The binder in this tutorial, a nanobody, covers a surface of a MoaD/ThiS family protein from Pseudomonadota made up of an exposed strand, an alanine-rich helix and a second short helix, with glutamates scattered among them. All structures and outcomes here are model predictions, not experimental results.

Target sequence: MAAPPPRPSSAWVSAEHRALQVGIKVTGRLVDYFDGTEVILPTGASVAEALAAIGITADQVGLVAVNGESVARAQYGERLLGDGDSMTVLAPLTGG

Starting nanobody: QVQLQESGGGLVQAGGSLRLSCAVSGSIDGILSTGWYRQAPGKQREFVASIYSGGGTIYRDSVKGRFTISRDNAKNTVYLQMNSLKPEDTAVYYCNALKSISKTYARAERYWGQGTQVTVSS

Here is the predicted structure of the unmutated complex.
Amino acid sequence: MAAPPPRPSSAWVSAEHRALQVGIKVTGRLVDYFDGTEVILPTGASVAEALAAIGITADQVGLVAVNGESVARAQYGERLLGDGDSMTVLAPLTGG
Amino acid sequence: QVQLQESGGGLVQAGGSLRLSCAVSGSIDGILSTGWYRQAPGKQREFVASIYSGGGTIYRDSVKGRFTISRDNAKNTVYLQMNSLKPEDTAVYYCNALKSISKTYARAERYWGQGTQVTVSS
């Protein structure tokens, strides 16, 4: 689901109406990019935007799971997050 | 505050090309990504493409290979090159930015432009 547009006819700032708190777990070498446990995002935020907010690009990711359910890479831009969701991000298997 | 101004929309024949621009201004430090969504009449708004501040890109599957998102950092402008346009690409295209507003709390906010109409005729 895409985020709703701002209301067009008001002299209103284009910022989001309310925030989501998303729990974050990163593994492996990804802890070098993000060492926190959560991110606060605008309503309508996608998996791709959560990754951007924690400093991880899609090409650095092996697997993303939201509430234990994997999300296909092709859907990162379209998969929306909800308040209180948990997102786990695993690095690709590299063999070391 | 971040301001986004789209341009480059218009009427084009199927198979044609069009390039959208999104000029980004204001407090632009901390922008994490800039991208495009579109909405056709009677349909839900849908993701089209996004470019991360580091240069990585992501596309909706139905536009891969036809659309290219890019950024000119000197002009603070993001482009959407749309090739091989089809009538189903007809929509209002919205520029969108995600900005970090606190590194301490890993918090981001979203900003939208007003939209630009793209109409693809057969």
């Amino acid at each position: 689901m895409a985020a709703p547009p701002p209301r067009p006819s008001s002299a209103w700032v284009s910022a989001e109406h309310r925030a989501l708190q998303v729990g974050i777990k990163v593994t492996g070498r990804l802890v070098d990019y993000f060492d926190g446990t959560e991110v606060i995002l605008p309503t309508g935020a996608s998996v791709a935007e959560a990754l951007a907010a924690i400093g991880i690009t899609a090409d650095q990711v092996g697997l993303v799971a939201v509430n234990g359910e994997s999300v296909a890479r092709a859907q990162y831009g379209e998969r929306l997050l909800g308040d209180g969701d948990s997102m786990t991000v695993l690095a690709p298997l590299t063999g070391g | 505050q971040v301001q986004l101004q789209e341009s480059g929309g218009g009427l084009v024949q199927a198979g044609g090309s069009l390039r959208l621009s999104c000029a980004v201004s204001g407090s632009i430090d901390g922008i994490l990504s800039t991208g495009w969504y579109r909405q056709a009449p009677g349909k839900q708004r849908e993701f089209v493409a996004s470019i991360y501040s580091g240069g990585g890109t992501i596309y909706r599957d139905s536009v891969k290979g036809r659309f290219t998102i890019s950024r000119d950092n000197a002009k603070n402008t993001v482009y959407l090159q749309m090739n091989s346009l089809k009538p189903e690409d007809t929509a209002v295209y919205y520029c969108n930015a995600l900005k970090s507003i606190s590194k301490t709390y890993a918090r981001a906010e979203r900003y939208w432009g007003q939209g630009t109409q793209v109409t693809v005729s057969s």

Numbering runs sequentially along each chain, without an antibody scheme. At the start, the binder's CDR3 pairs with the target's strand at Ile40, CDR1 and CDR2 lie on the helix around Ala52, and framework residues meet target Glu78. Each mutant is built on and compared with the reference, the best design so far. Mutated residues always belong to the binder, and the partners they contact belong to the target.

## Mutant 1

Problem: Arg110 in CDR3 forms salt bridges with target Glu16 and Glu49, hydrogen-bonds to the backbones of Glu16 and Gly44, and packs on Pro42. What does R110L do?

Solution: It is predicted to impair binding. Leucine lies against Pro42 and Glu49 but makes none of the polar bonds. This acidic patch probably suits a positive side chain better than a hydrocarbon.

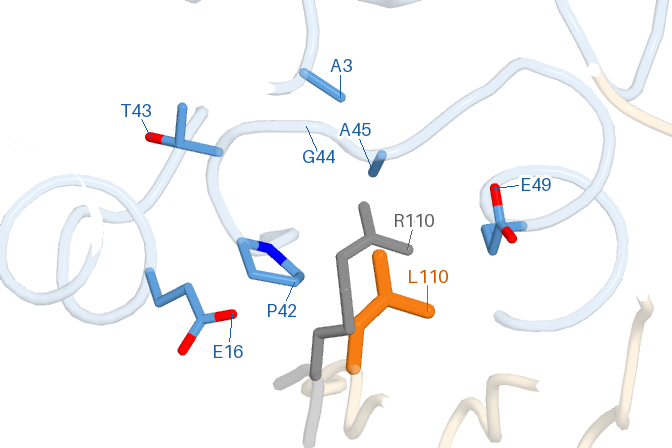
R110L near target Glu16, Pro42 and Glu49, with the old side chain gray, the new one orange and target residues blue. Only one of the repeated predictions is pictured each time, with dashes for its possible hydrogen bonds; the description keeps to bonds found in a majority of the models.

## Mutant 2

Problem: Besides Arg110, CDR3 offers Leu98 to target Pro42 and Glu49, Tyr111 to Ser14 and Ala15, and Tyr105, lightly, to Glu38 and Ile40. How does L98T/Y105F/R110G/Y111I fare?

Solution: The calculation strongly disfavors it and finds no reliable binding mode. Losing the arginine's salt bridges may contribute, though the mutations cannot be separated.

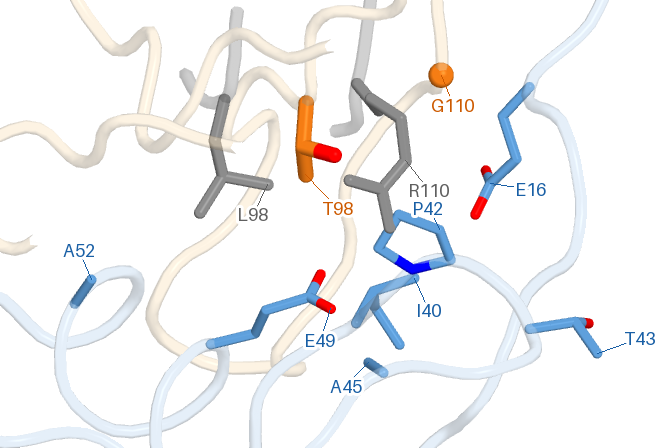
R110G and L98T near target Pro42, Glu49 and Ala52.

## Mutant 3

Problem: Arg107 rests on target Ile40, and Glu109 grazes Ala15 and Pro42. What follows when they change along with Arg110 and Tyr111, in R107F/E109I/R110T/Y111V?

Solution: Predicted binding is greatly reduced, and the nanobody's placement becomes uncertain. Threonine cannot supply the charge of Arg110, which is one plausible cause among several.

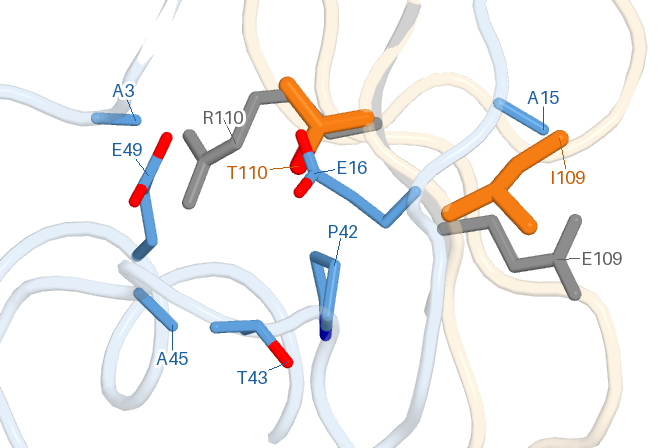
R110T and E109I near target Ala15, Glu16, Pro42 and Glu49.

## Mutant 4

Problem: Leu32 in CDR1 covers target Ala52 and Ala53, Ile58 in CDR2 meets Ala48 and Tyr76, and Asn96 in CDR3 brushes Glu49. What is expected of L32F/I58P/N96H?

Solution: This is a much poorer predicted binder, with no dependable pose. The phenyl ring might crowd the helix, or proline might distort CDR2.

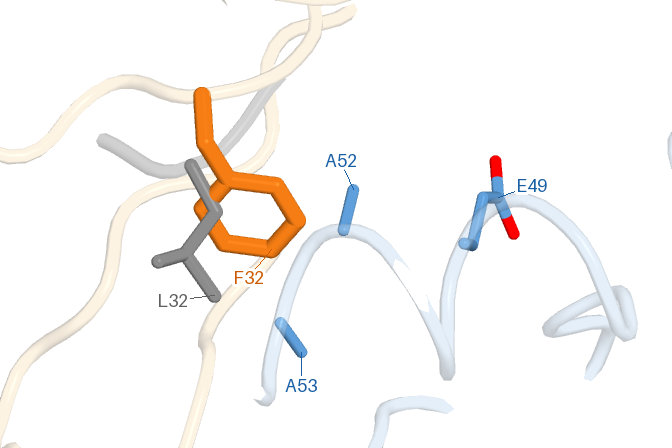
L32F near target Glu49, Ala52 and Ala53.

## Mutant 5

Problem: What happens when L32P alone replaces the leucine lying on target Ala52 and Ala53?

Solution: The mutation is predicted to be deleterious. Proline reaches only Ala52, although binder Ile58 gains contact with target Ala58. Proline restricts the backbone and lacks an amide hydrogen, which may suit CDR1 poorly.

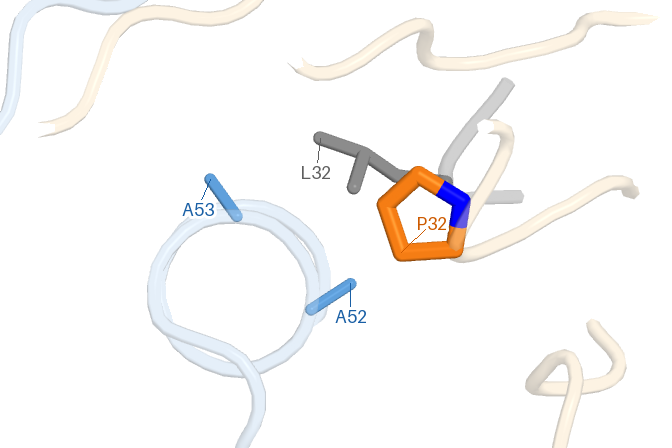
L32P beside target Ala52 and Ala53.

## Mutant 6

Problem: Ala108 pairs its backbone with target Ile40, between the lightly engaged Tyr105 and the salt-bridging Arg110. How does Y105K/A108L/R110W compare?

Solution: It is predicted to impair binding severely, and no convincing complex emerges. Added bulk beside the paired strand and the lost charge at 110 are both possible reasons.

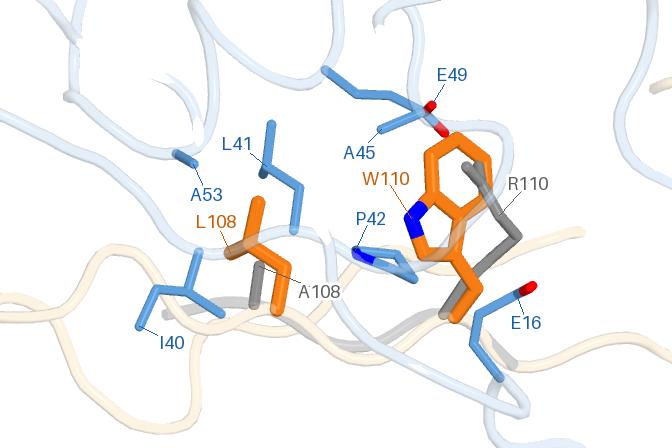
R110W and A108L near target Ile40, Pro42 and Glu49.

## Mutant 7

Problem: Leu98 sits against target Pro42 and Glu49. What does its isomer do, in L98I?

Solution: Predicted binding is reduced. Isoleucine keeps Glu49 but misses Pro42, and a new hydrogen bond from binder Tyr37 to Glu49 does not compensate. With hydrophobicity nearly equal, shape is the likely difference, since isoleucine branches closer to the backbone.

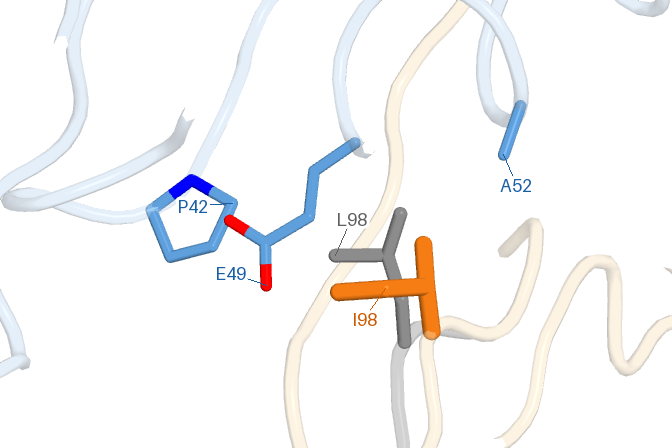
L98I near target Pro42, Glu49 and Ala52.

## Mutant 8

Problem: Ala108 bonds to target Ile40 through its backbone. What is the effect of A108K?

Solution: The calculation disfavors it. The nanobody docks differently, and the lysine lies on target Leu80 without the Ile40 bond. Even a backbone contact can depend on the side chain, and a long one probably does not fit here.

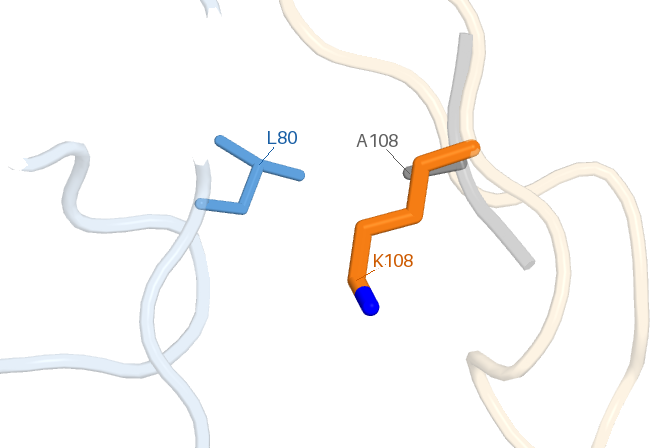
A108K with target Leu80.

## Mutant 9

Problem: Arg107 packs against target Ile40. How does R107M fare?

Solution: It is predicted to improve binding and becomes the reference. Methionine also lies on Ile40, in a shifted pose. A flexible nonpolar chain is a reasonable partner for isoleucine, but the contacts alone do not explain the gain.

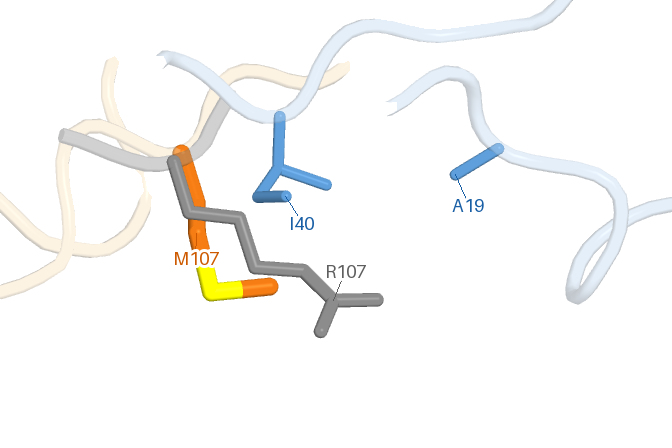
R107M near target Ala19 and Ile40.

## Mutant 10

Problem: Ser33 in CDR1 grazes target Ala52, Gly54 in CDR2 has no lasting contact, and Met107 rests on Ile40. What does S33M/G54D/M107R do?

Solution: This better predicted binder becomes the reference, with arginine back on Ile40. Met33 packs against target Glu49, and Asp54 brushes Thr57. As the pose shifts, binder Tyr37 bonds to Glu49, while Tyr52 loses its bond to target Ala48 and Phe47 leaves Glu78. Methionine's longer reach toward the helix may help, though its contribution is not isolated.

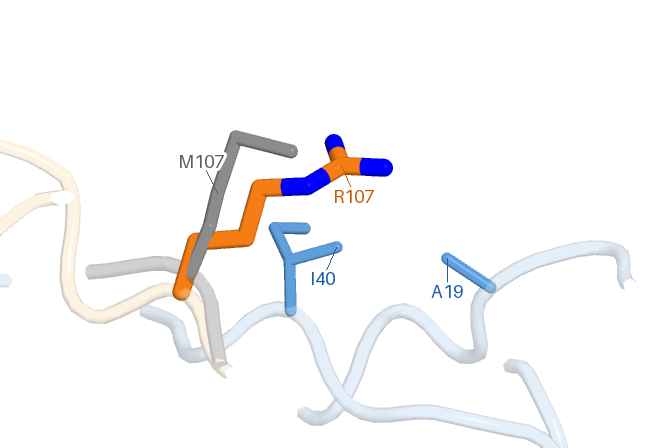
M107R near target Ala19 and Ile40.

## Mutant 11

Problem: Asp54 brushes target Thr57, Ile58 meets Tyr76, Arg107 lies on Ile40, and Arg110 engages Pro42, Gly44 and Glu49. What follows from D54E/I58V/R107M/R110Q?

Solution: Predicted binding is greatly reduced. In a shifted pose, Glu54 packs on Thr57 and Met107 on Ile40, but Val58 makes only glancing contacts and Gln110 keeps only Pro42. The missing salt bridge is a likely contributor, as in R110L.

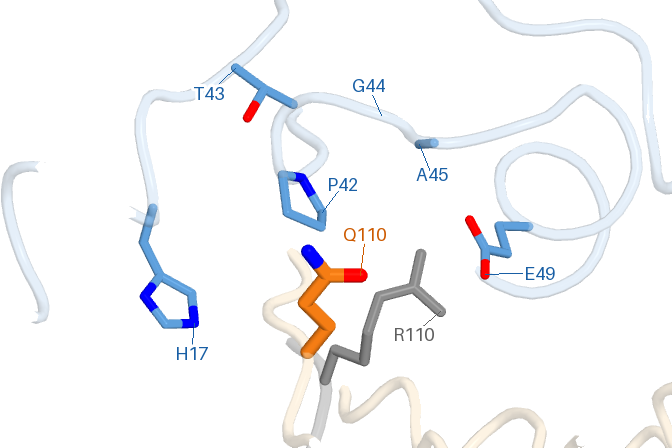
R110Q near target Pro42, Gly44 and Glu49.

## Mutant 12

Problem: Leu32 covers target Ala52 and Ala53, while Asn96 and Glu109 only skim Glu49 and Pro42, respectively. How does L32I/N96S/E109T compare?

Solution: It is predicted to be roughly neutral, so the reference stays. The pose shifts, but Ile32 covers the same alanines, Ser96 has no steady partner and Thr109 remains marginal. Exchanging similar or peripheral contacts apparently matters little.

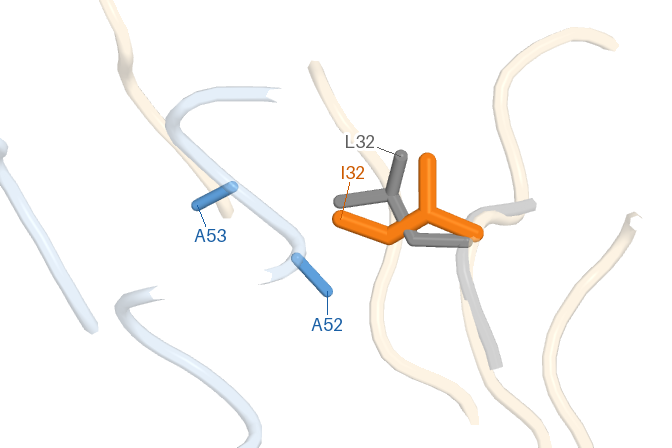
L32I beside target Ala52 and Ala53.

## Mutant 13

Problem: Leu32 and Asn96 sit as before, Ser100 has no stable partner, and Ala106 packs on target Phe34 and Val39 while pairing with Ile40. What is expected of L32S/N96S/S100I/A106G?

Solution: The calculation favors it, and all four mutations enter the reference. Ser32 hydrogen-bonds to the backbone of target Ala52, Ile100 covers Ala53, and Ser96 makes no steady contact. Gly106 gives up the packing but keeps the backbone pairing. Binder Tyr52 and Phe47 regain their lost contacts, Met33 reaches target Ala48, and the Tyr37 bond disappears. Adding a hydrogen bond while keeping Ala53 covered may explain the gain, but the credit is shared.

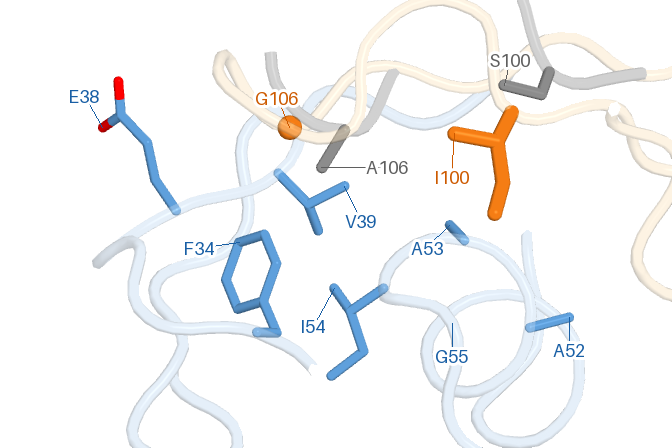
A106G and S100I near target Phe34, Val39 and Ala53.

## Mutant 14

Problem: Ser32 bonds to target Ala52, and Tyr105 grazes Glu38. Binder Tyr52 bonds to the Ala48 backbone and packs on Ala48, Ala52, Thr57 and Ala58. What does S32G/Y52A/Y105W do?

Solution: It is predicted to be strongly deleterious. The pose shifts, Gly32 and Trp105 make only faint contact, and the new alanine has no steady partner. Binder Asp54 also loses a hydrogen bond to target Thr57. Removing the broad tyrosine ring probably accounts for part of the drop.

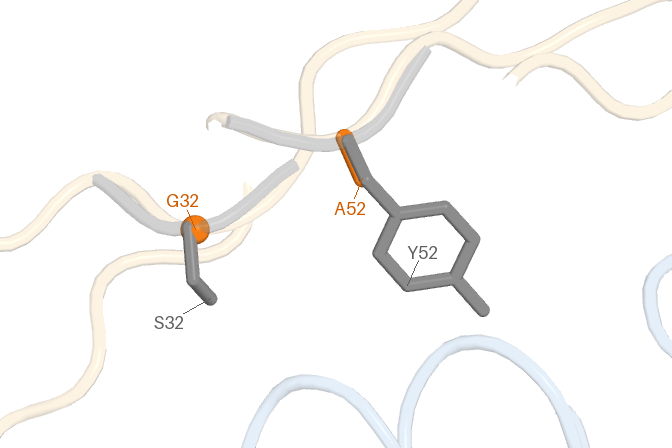
Y52A and S32G, with no target residue close enough to be drawn.

## Mutant 15

Problem: Ser32 bonds to target Ala52, Met33 spans Ala48, Glu49 and Ala52, and Arg107 rests on Ile40. How does S32L/M33S/R107D fare?

Solution: It is a far poorer predicted binder and cannot be placed with confidence. Leu32 and Ser33 are the starting residues, but returning to them may cost helix contacts. Aspartate also seems a poor partner for the nonpolar Ile40.

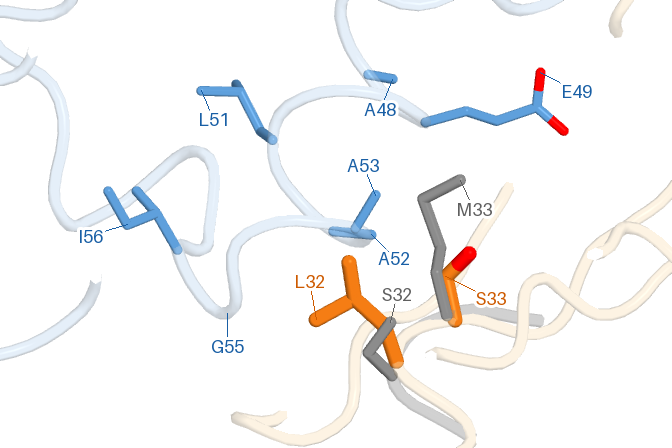
S32L and M33S near target Ala48, Glu49, Ala52 and Ala53.

## Mutant 16

Problem: Ser32 and Tyr52 bond to the target helix, Gly56 skims Asp59, and Leu98 now packs on Glu49, Ala52 and Ala53. What follows from S32T/Y52L/G56Q/L98E?

Solution: The calculation disfavors it heavily and settles on no trustworthy pose. Glu98 would put a negative charge beside target Glu49, and leucine lacks the tyrosine hydroxyl. Either could contribute.

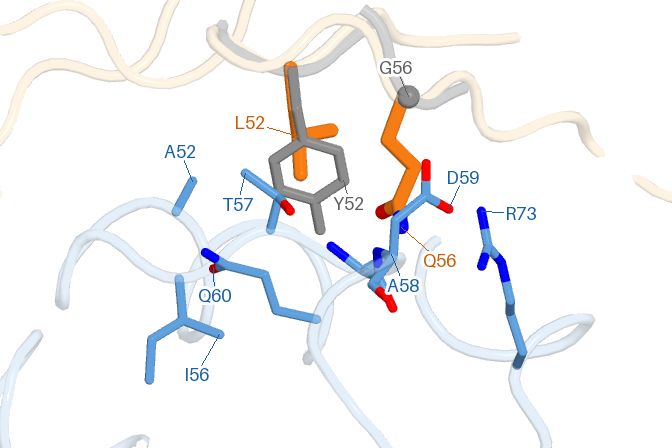
Y52L and G56Q near target Ala52, Thr57, Ala58 and Asp59.

## Mutant 17

Problem: Tyr52 bonds to target Ala48, Asp54 bonds to Thr57 near the like-charged Asp59, and Leu98 lies along the helix. How does Y52M/D54E/L98I compare?

Solution: Predicted binding falls sharply. Met52 and Glu54 retain some packing but lose both hydrogen bonds, and Ile98 misses Ala53. These losses plausibly add up, and L98I is already disfavored alone in an earlier background.

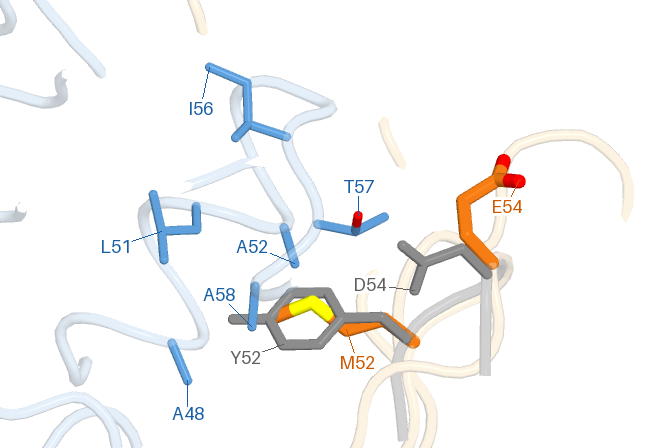
Y52M and D54E near target Ala48, Ala52, Thr57 and Ala58.

## Mutant 18

Problem: Ser32 packs on target Ala52 and bonds to its backbone. What is the effect of S32F?

Solution: It is predicted to impair binding greatly. The ring reaches Ala52, Gly55, Ile56 and Thr57, but the serine's bond is gone and the pose shifts. Binder Met33 leaves target Ala48, and Tyr52 moves its hydrogen bond from Ala48 to Ala58. The bulky ring seems to gain contacts by displacing its neighbors.

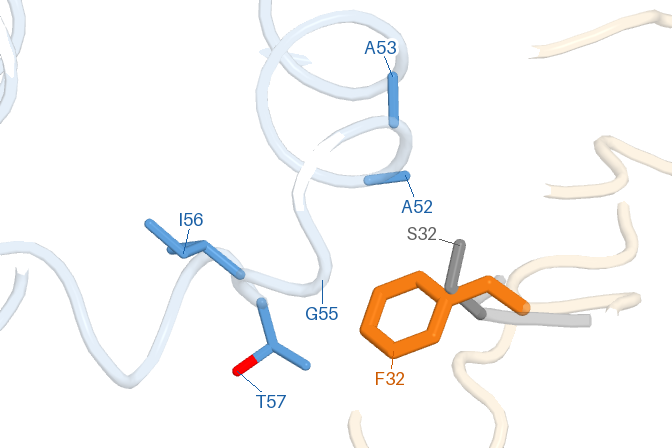
S32F near target Ala52, Gly55, Ile56 and Thr57.

## What the target wants

The best design is mutant 13, which carries L32S/S33M/G54D/N96S/S100I/A106G relative to the start. It is a far better predicted binder than the starting nanobody, with a confidently modelled interface.

Final sequence: QVQLQESGGGLVQAGGSLRLSCAVSGSIDGISMTGWYRQAPGKQREFVASIYSDGGTIYRDSVKGRFTISRDNAKNTVYLQMNSLKPEDTAVYYCSALKIISKTYGRAERYWGQGTQVTVSS

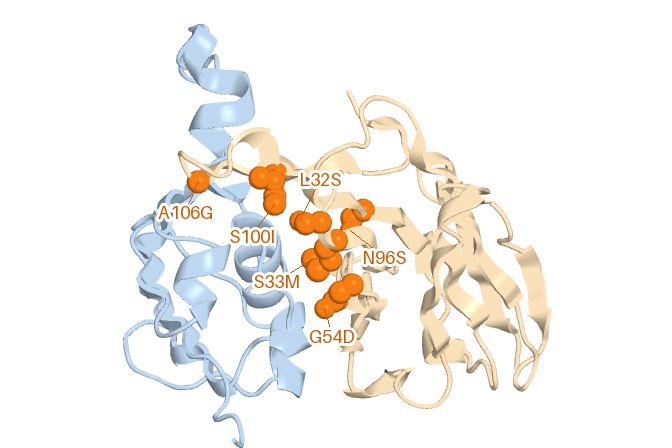
The whole final complex, with the target pale blue, the binder pale orange and side chains that differ from the start as orange spheres.

Along the target's strand, the predictions favor backbone pairing with Ile40 through small residues at binder positions 106 and 108. Arginine or methionine at 107 can lie on Ile40. Position 110 is best left as arginine, which packs on target Pro42, bonds to the backbones of Thr43 and Gly44, and forms a salt bridge with Glu49.

On the alanine-rich helix, they favor nonpolar cover from binder Met33, Leu98 and Ile100, with Ser32 and Tyr52 hydrogen-bonding to the target's backbone. Binder Asp54 adds a bond to target Thr57. The support for most of these comes from combined mutations. Binder Ile58, Phe47 and Arg60 meet the target from Tyr76 to Glu78, where Arg60 forms a salt bridge, though the last two are never varied.

The predictions argue against removing the charge at 110, proline or phenylalanine at 32, isoleucine at 98 and a long side chain at 108. Every mutant that replaces binder Tyr52 is also strongly disfavored, always alongside other mutations.